The target is muconolactone delta-isomerase from Pseudomonadota.

Target sequence: MQYLVLTSLDAAAPSDVVLAGLESEHQQVRELYGASVLRQIWRREDRRGAVLLFEVTSETEVSSYPEKLPLALAGAVKVYLLVPLGPHAALAGNAN

Starting minibinder sequence: SGFSPRVERRLKKLIREAIKYRGDREKALRLLERVYDVIVEEYGTDLPLEEFARALLNFVGRIVRESGVDSSEEGIRRLTDRIVNVLILFFFY

Here is the predicted structure of the unmutated complex.
């Protein structure tokens, strides 16, 4: 099951916490990508946050991942959208 | 600081405006986007994180202090951190 996640900037934390969170965030993203849990991450071109695509087996599992990322824990970003995704009818007949 | 005098004047003006409109989240963010654009125009996007963040903290901190919007050291630090965090996240998030 794929899930789309959107984050937005909050920027309320002390700067040293945000800086440390950035380093940890990049490391955690690489780990989740290598484990095929995170399939893609994009920087939003409006500078307001990120978009993430998760692939997991349960909604319970995915609902915790975005909020446990270091920048969310640090209070630098907030998760404001989590949407389950399925195949679009225009691509019917493709492997899932 | 690390900025040329011309760049410094442009950034200072925009940051003063962002401080003035700090109660209006969208307007403050758009002013900080213009700060981002000025920095990118002059220096590009490939900036060393820790050195750049330190320079921003010092530069913005002076501007916040000179603005007089808060006389307490904690208030000055909080507003400085919020402005700098937005800019750092524009570059590195």
């Amino acid at each position: 099951m794929q899930y789309l996640v959107l984050t937005s900037l909050d920027a309320a934390a002390p700067s040293d916490v945000v800086l440390a969170g950035l380093e940890s965030e990049h490391q955690q993203v690489r780990e989740l990508y290598g484990a095929s849990v995170l399939r893609q991450i994009w920087r939003r071109e409006d500078r307001r946050g990120a978009v993430l695509l998760f692939e997991v087996t349960s909604e319970t599992e995915v609902s915790s991942y975005p909020e446990k990322l270091p920048l969310a824990l640090a209070g630098a970003v907030k998760v404001y959208l989590l949407v389950p995704l399925g195949p679009h009818a225009a691509l019917a007949g493709n492997a899932n | 600081s690390g900025f040329s005098p011309r760049v410094e004047r442009r950034l200072k003006k925009l940051i003063r405006e962002a401080i003035k409109y700090r109660g209006d989240r969208e307007k403050a963010l758009r002013l900080l986007e213009r700060v981002y654009d000025v920095i990118v125009e002059e220096y590009g996007t490939d900036l060393p994180l820790e050195e750049f963040a330190r320079a921003l903290l010092n530069f913005v901190g002076r501007i916040v202090r000179e603005s007089g919007v808060d006389s307490s050291e904690e208030g000055i630090r909080r507003l400085t951190d919020r402005i700098v965090n937005v800019l750092i996240l524009f570059f590195f998030y």

All structures and outcomes here are computed predictions, untested by experiment.

What is the expected effect of the binder mutations L29→N + L57→V + F90→M?

Result: They are expected to diminish binding, so the starting design remains the parent, the best design so far. N29 gives up leucine's contact with target R48, while M90 keeps target R47 but loses L9. Binder Y36 also loses its hydrogen bond to target R47, and V57 changes little. Thinner packing may be the cause, though no single mutation can be blamed.

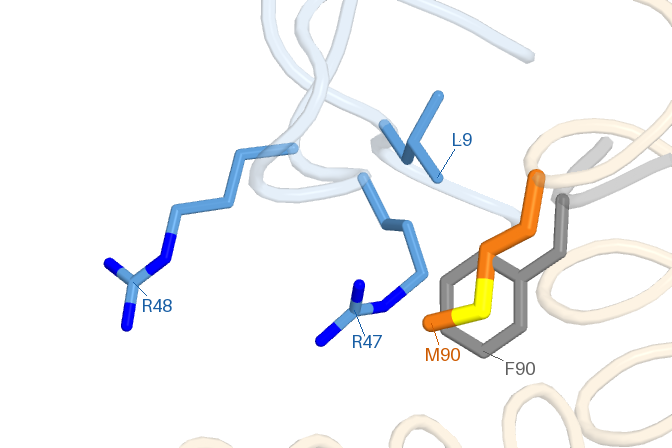
F90→M is shown near target L9, R47 and R48, with the old side chain gray, the new one orange and target residues blue. Each close-up shows one of several predicted models, with close polar atoms joined by dashes; the description keeps to bonds found in a majority of the models.

Is L47→K + L49→M + G61→A predicted to bind less well than the parent?

Result: No, better binding is predicted, and this variant becomes the parent. On binder helix 3, position 49 moves from target L19 to L22, a nonpolar partner suited to flexible methionine. Binder positions 47 and 61 make no lasting contact before or after, and binder E33 loses its salt bridge to target R48. These contacts do not readily explain the gain.

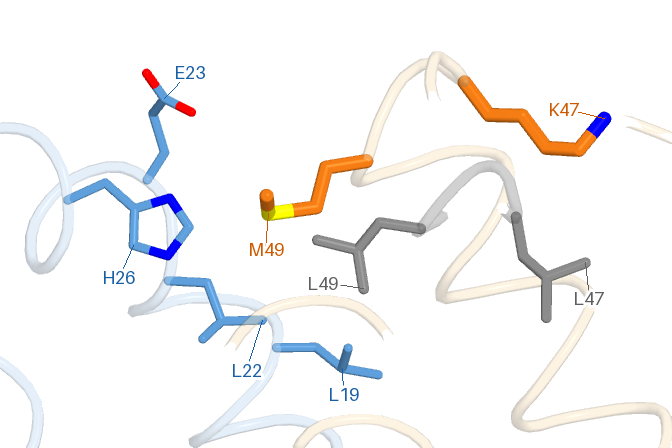
L49→M and L47→K are shown with target L19, L22, E23 and H26.

Should V84→N + F90→D + Y93→I be considered a downgrade from the parent?

Result: Yes, a large predicted downgrade. In the parent, binder V84 rests against target S15, F90 against target R47, and Y93 against target G49 and A50. The variant cannot be placed reliably, so its contacts are unknown. Making helix 4 more polar while removing aromatic rings plausibly spoils the fit.

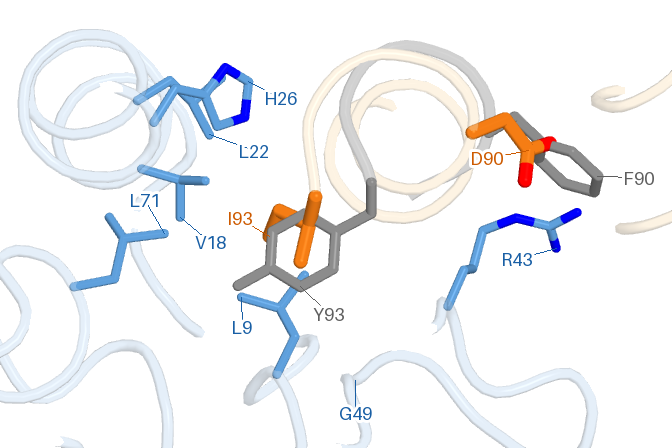
Y93→I and F90→D are shown with target residues including L9, L22, R43, G49 and L71.

How is F90→L expected to affect binding?

Result: It is expected to have essentially no effect, and the parent keeps F90. Leucine lies against target R47 as phenylalanine does, and binder E33 gains a salt bridge to that arginine. This helix 4 position apparently does not require a ring.

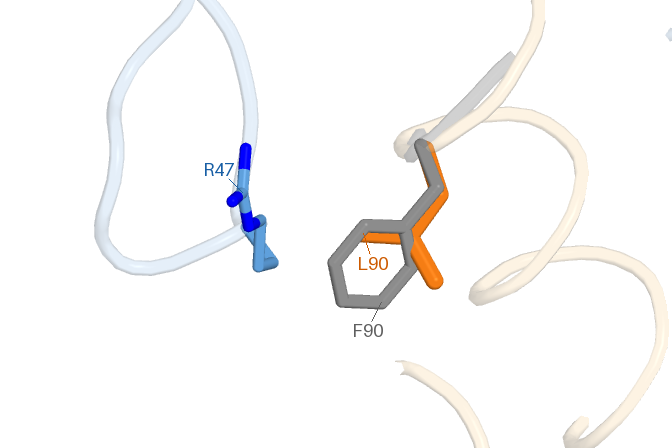
F90→L is shown beside target R47.

Is weaker binding predicted for R25→D + M49→W + R82→L?

Result: Yes, weaker binding is predicted, and the parent stands. On binder helix 2, R25 donates hydrogen bonds to the backbone of target D46 and R47, which the short, acidic aspartate cannot replace. W49 trades target L22 for L19 and E23, and L82 sits more closely against target A11. Losing the arginine may outweigh the new contacts, including a restored salt bridge from binder E33 to target R48, but its effect is not isolated.

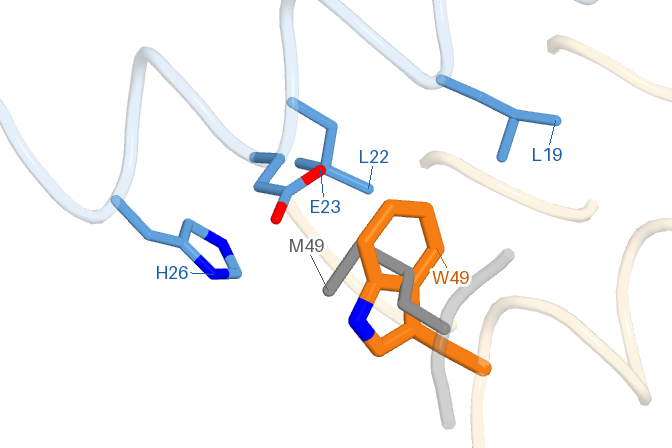
M49→W is shown with target L19, L22, E23 and H26.

Does D81→L count as a downgrade from the parent?

Result: Yes, a severe downgrade is predicted. On binder helix 4, D81 sits against target P14 and S15, hydrogen bonding to both the backbone and the side chain of the serine. Leucine's side chain can form no such bonds, which probably explains why the variant has no dependable placement.

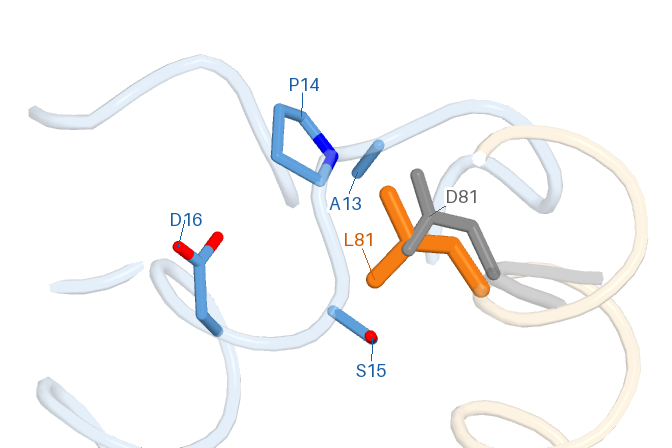
D81→L is overlaid on the parent's pose near target A13, P14, S15 and D16.

What effect on binding is expected from L57→Y + N85→W + F90→Q?

Result: Binding is expected to diminish greatly. Binder N85 hydrogen bonds to the backbone of target A11 and A13, whereas tryptophan spreads across that loop without those bonds. Q90 loses target R47, and Y57 reaches target D16. The binder shifts, and its D81 leaves target P14. Added bulk seems a poor substitute for precise polar contacts, although the mutations cannot be judged separately.

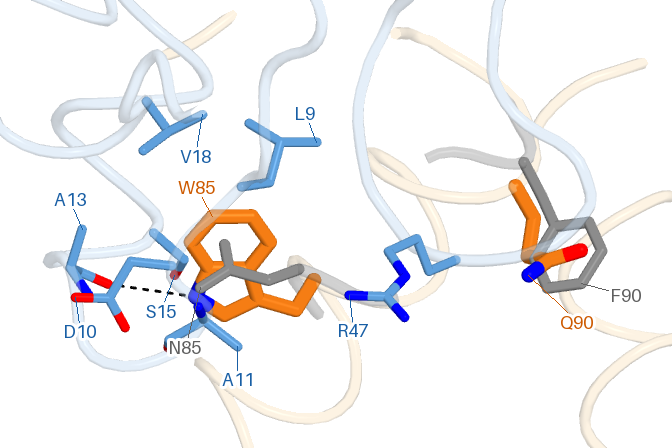
N85→W and F90→Q are shown with target residues including A11, A13, S15 and R47.

Would Y93→F be expected to bind less well than the parent?

Result: No, better binding is expected, and F93 is carried forward. Tyrosine at the binder's final position touches target G49 and A50, while phenylalanine touches target R43, G49 and L71. Binder L57 also gains contact with target D16. Without its hydroxyl, the ring may settle more comfortably beside the nonpolar target L71.

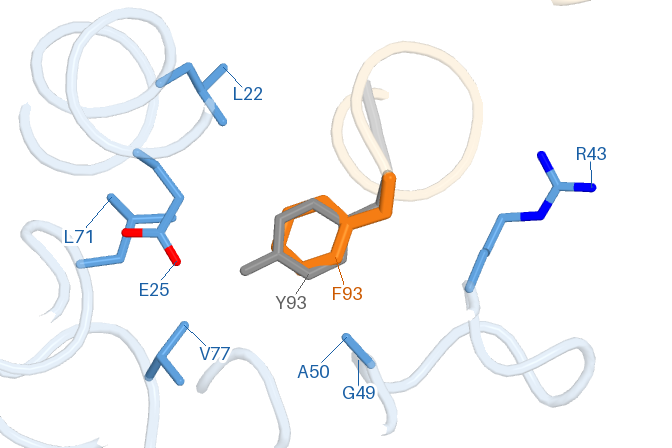
Y93→F is shown among target residues including R43, G49, A50 and L71.

Should F93→L be regarded as a downgrade?

Result: Yes, a large one is predicted, so F93 stays. Leucine keeps target L71 and picks up L22, but loses R43 and G49. Elsewhere, binder R25 loses its hydrogen bonds to the backbone of target D46 and R47. Being nonpolar appears insufficient here, and the ring's size and flat shape probably matter.

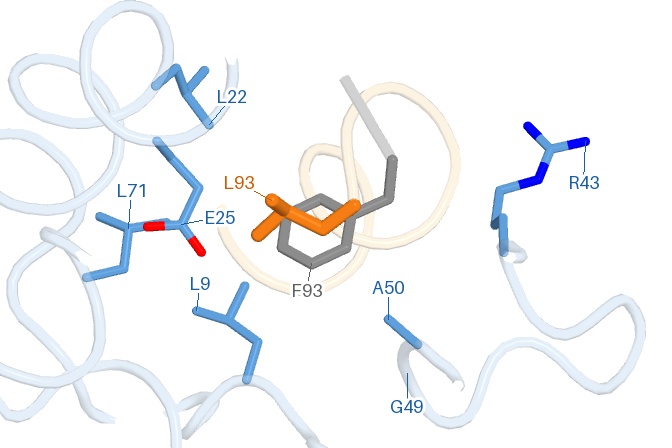
F93→L is shown among target residues including L22, R43, G49 and L71.

What is E42→D + M49→K + A53→G expected to do to binding?

Result: It is expected to enhance binding, making this variant the new parent. Binder position 49 exchanges target L22 and E23 for H26. G53 only grazes target L19, where alanine made fuller contact, and binder position 42 has no lasting contact either way. Binder F93 also loses target R43. The contacts offer no clear reason for the improvement.

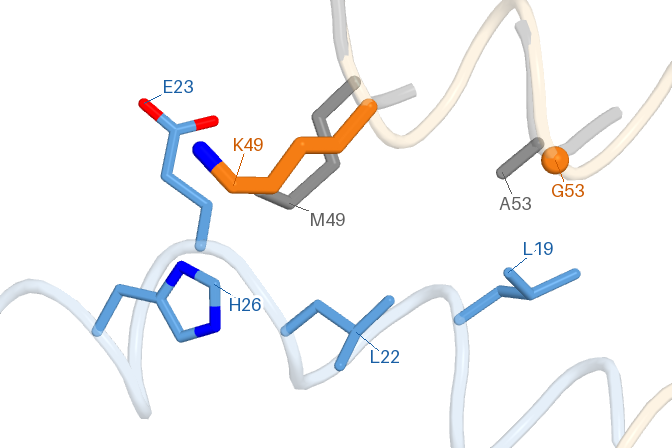
M49→K and A53→G are shown with target L19, L22, E23 and H26.

Is L29→F predicted to bind less well than the parent?

Result: Yes, weaker binding is predicted. On binder helix 2, leucine only brushes target D46 and R47, while phenylalanine presses against R47. However, binder R25 loses its hydrogen bond to the target D46 backbone and its packing against target R48. The larger ring may disturb a more valuable neighbor.

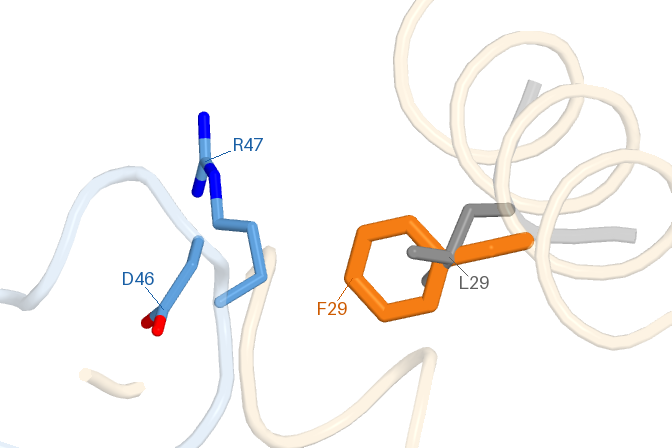
L29→F is shown beside target D46 and R47.

Would L29→N + D81→E + N85→T be a downgrade from the parent?

Result: Yes, a steep predicted downgrade, with no trustworthy bound arrangement. In the parent, L29 makes only light contact, but D81 hydrogen bonds to target S15, and N85 to the backbone of target D10, A11 and A13. Glutamate and threonine remain polar, yet their different reach may break this network.

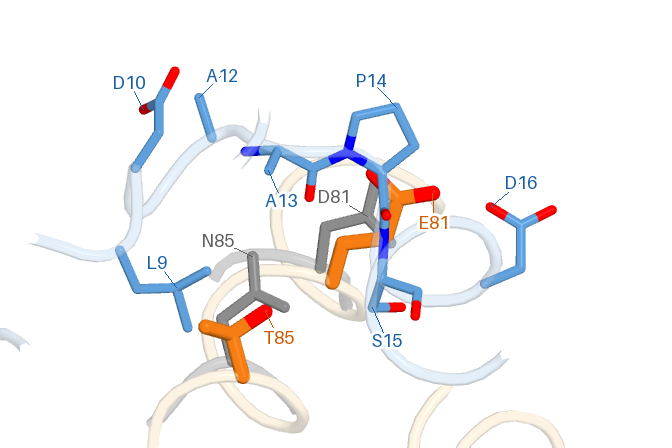
N85→T and D81→E are overlaid on the parent's pose near target residues including D10, A13, P14 and S15.

What is the expected effect of R82→L on binding?

Result: No appreciable effect is expected, and R82 stays. On binder helix 4, leucine turns a glancing contact with target A11 into closer packing. Binder F93 regains target R43, while binder N85 loses its hydrogen bond to the target D10 backbone. These changes may offset one another.

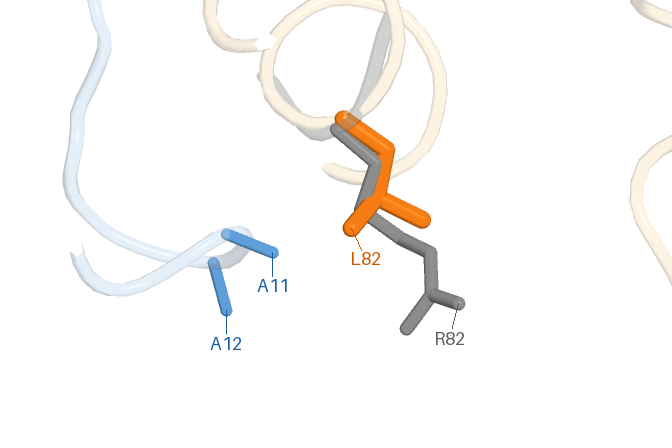
R82→L is shown beside target A11 and A12.

Would weaker binding be expected from K49→V?

Result: No, comparable binding is expected, and the parent keeps K49. Valine contacts target L22 and E23 in place of H26. Neither lysine's charge nor its length seems essential at this position.

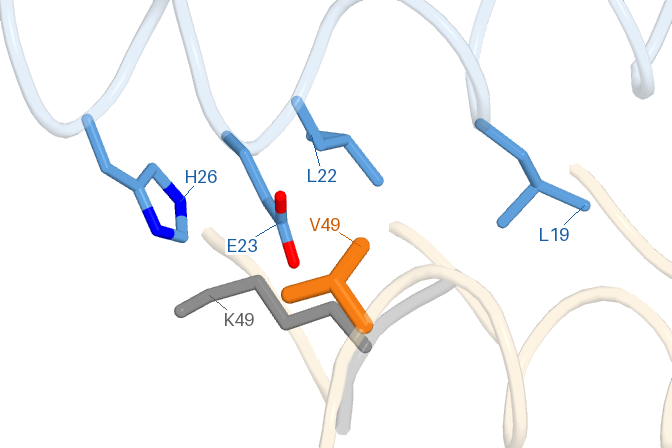
K49→V is shown with target L19, L22, E23 and H26.

Should D81→E on its own be considered a downgrade?

Result: Yes, a major downgrade is predicted, and the variant cannot be positioned with confidence. Glutamate preserves the charge but adds a methylene group. The hydrogen bonds to target S15 therefore seem to need the carboxylate held at aspartate's shorter reach.

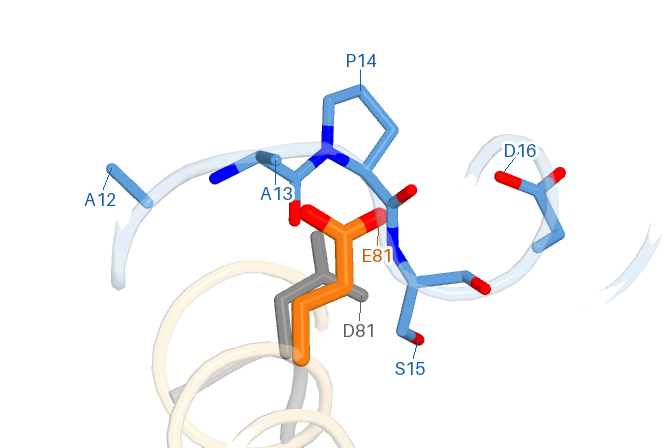
D81→E is overlaid on the parent's pose near target A12, A13, P14, S15 and D16.

How is D81→G expected to affect binding?

Result: It is expected to diminish binding sharply, and no reliable complex emerges. Glycine removes the side chain that meets target P14 and S15. Since it adds no bulk, crowding alone is unlikely to explain the losses at this position, which point instead to aspartate's own interactions.

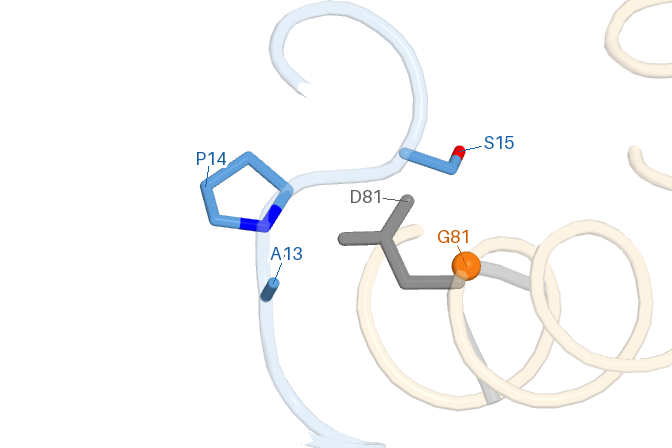
D81→G is overlaid on the parent's pose near target A13, P14 and S15.

Would K49→R + R54→H + F90→M be expected to bind less well than the parent?

Result: No, similar binding is predicted, and the parent is retained. R49 adds contact with target L22 and a hydrogen bond to target H26, but approaches the like charge of target R30, which may cancel the benefit. H54 skims target L19 as arginine does, and M90 preserves the contact with target R47. New polar contacts elsewhere, to target S15 and R47, bring no net gain.

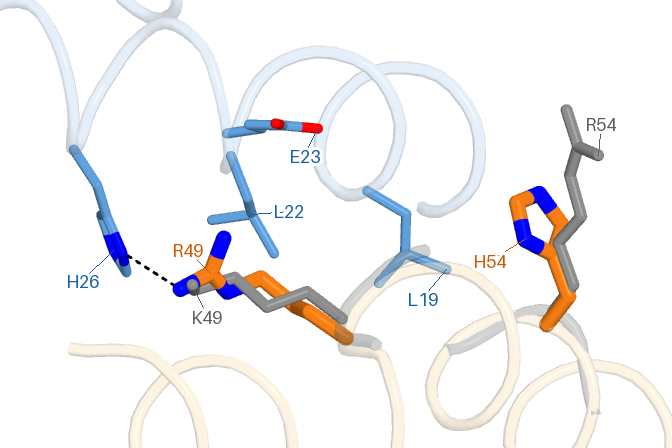
K49→R and R54→H are shown with target L19, L22, E23 and H26.

The best design overall carries E42→D + L47→K + L49→K + A53→G + G61→A + Y93→F. It is predicted to bind far better than the starting design, with a confidently modelled interface.

Final sequence: SGFSPRVERRLKKLIREAIKYRGDREKALRLLERVYDVIVEDYGTDKPKEEFGRALLNFVARIVRESGVDSSEEGIRRLTDRIVNVLILFFFF

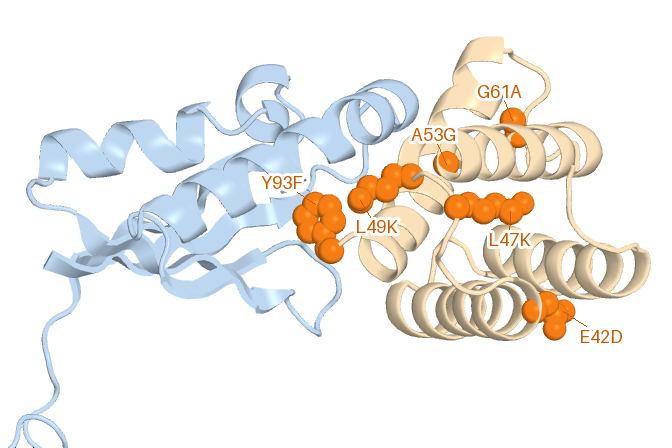
The final complex is shown with the target pale blue, the binder pale orange and side chains that differ from the start as orange spheres.

The predictions favor a binder whose helix 4 makes precise hydrogen bonds to the target from D10 to S15. That calls for aspartate at binder position 81, where leucine, glutamate and glycine are all very costly. Asparagine at 85 also appears important, though it is only replaced alongside other mutations. Binder I88, L89 and F92, which are never varied, supply nonpolar packing across target L9, V18, L19 and L22.

At binder position 93, the predictions favor phenylalanine over tyrosine, and strongly over leucine. They also suggest keeping binder R25 against the target's D46 to R48 loop and avoiding a bulky ring at neighboring binder position 29. Other binder sites allow more choice: 49 accepts lysine, valine or arginine, 82 accepts leucine, and 90 tolerates leucine or methionine against target R47. Polar residues at 90 occur only in combinations predicted to bind far worse, so a nonpolar side chain is the safer choice there.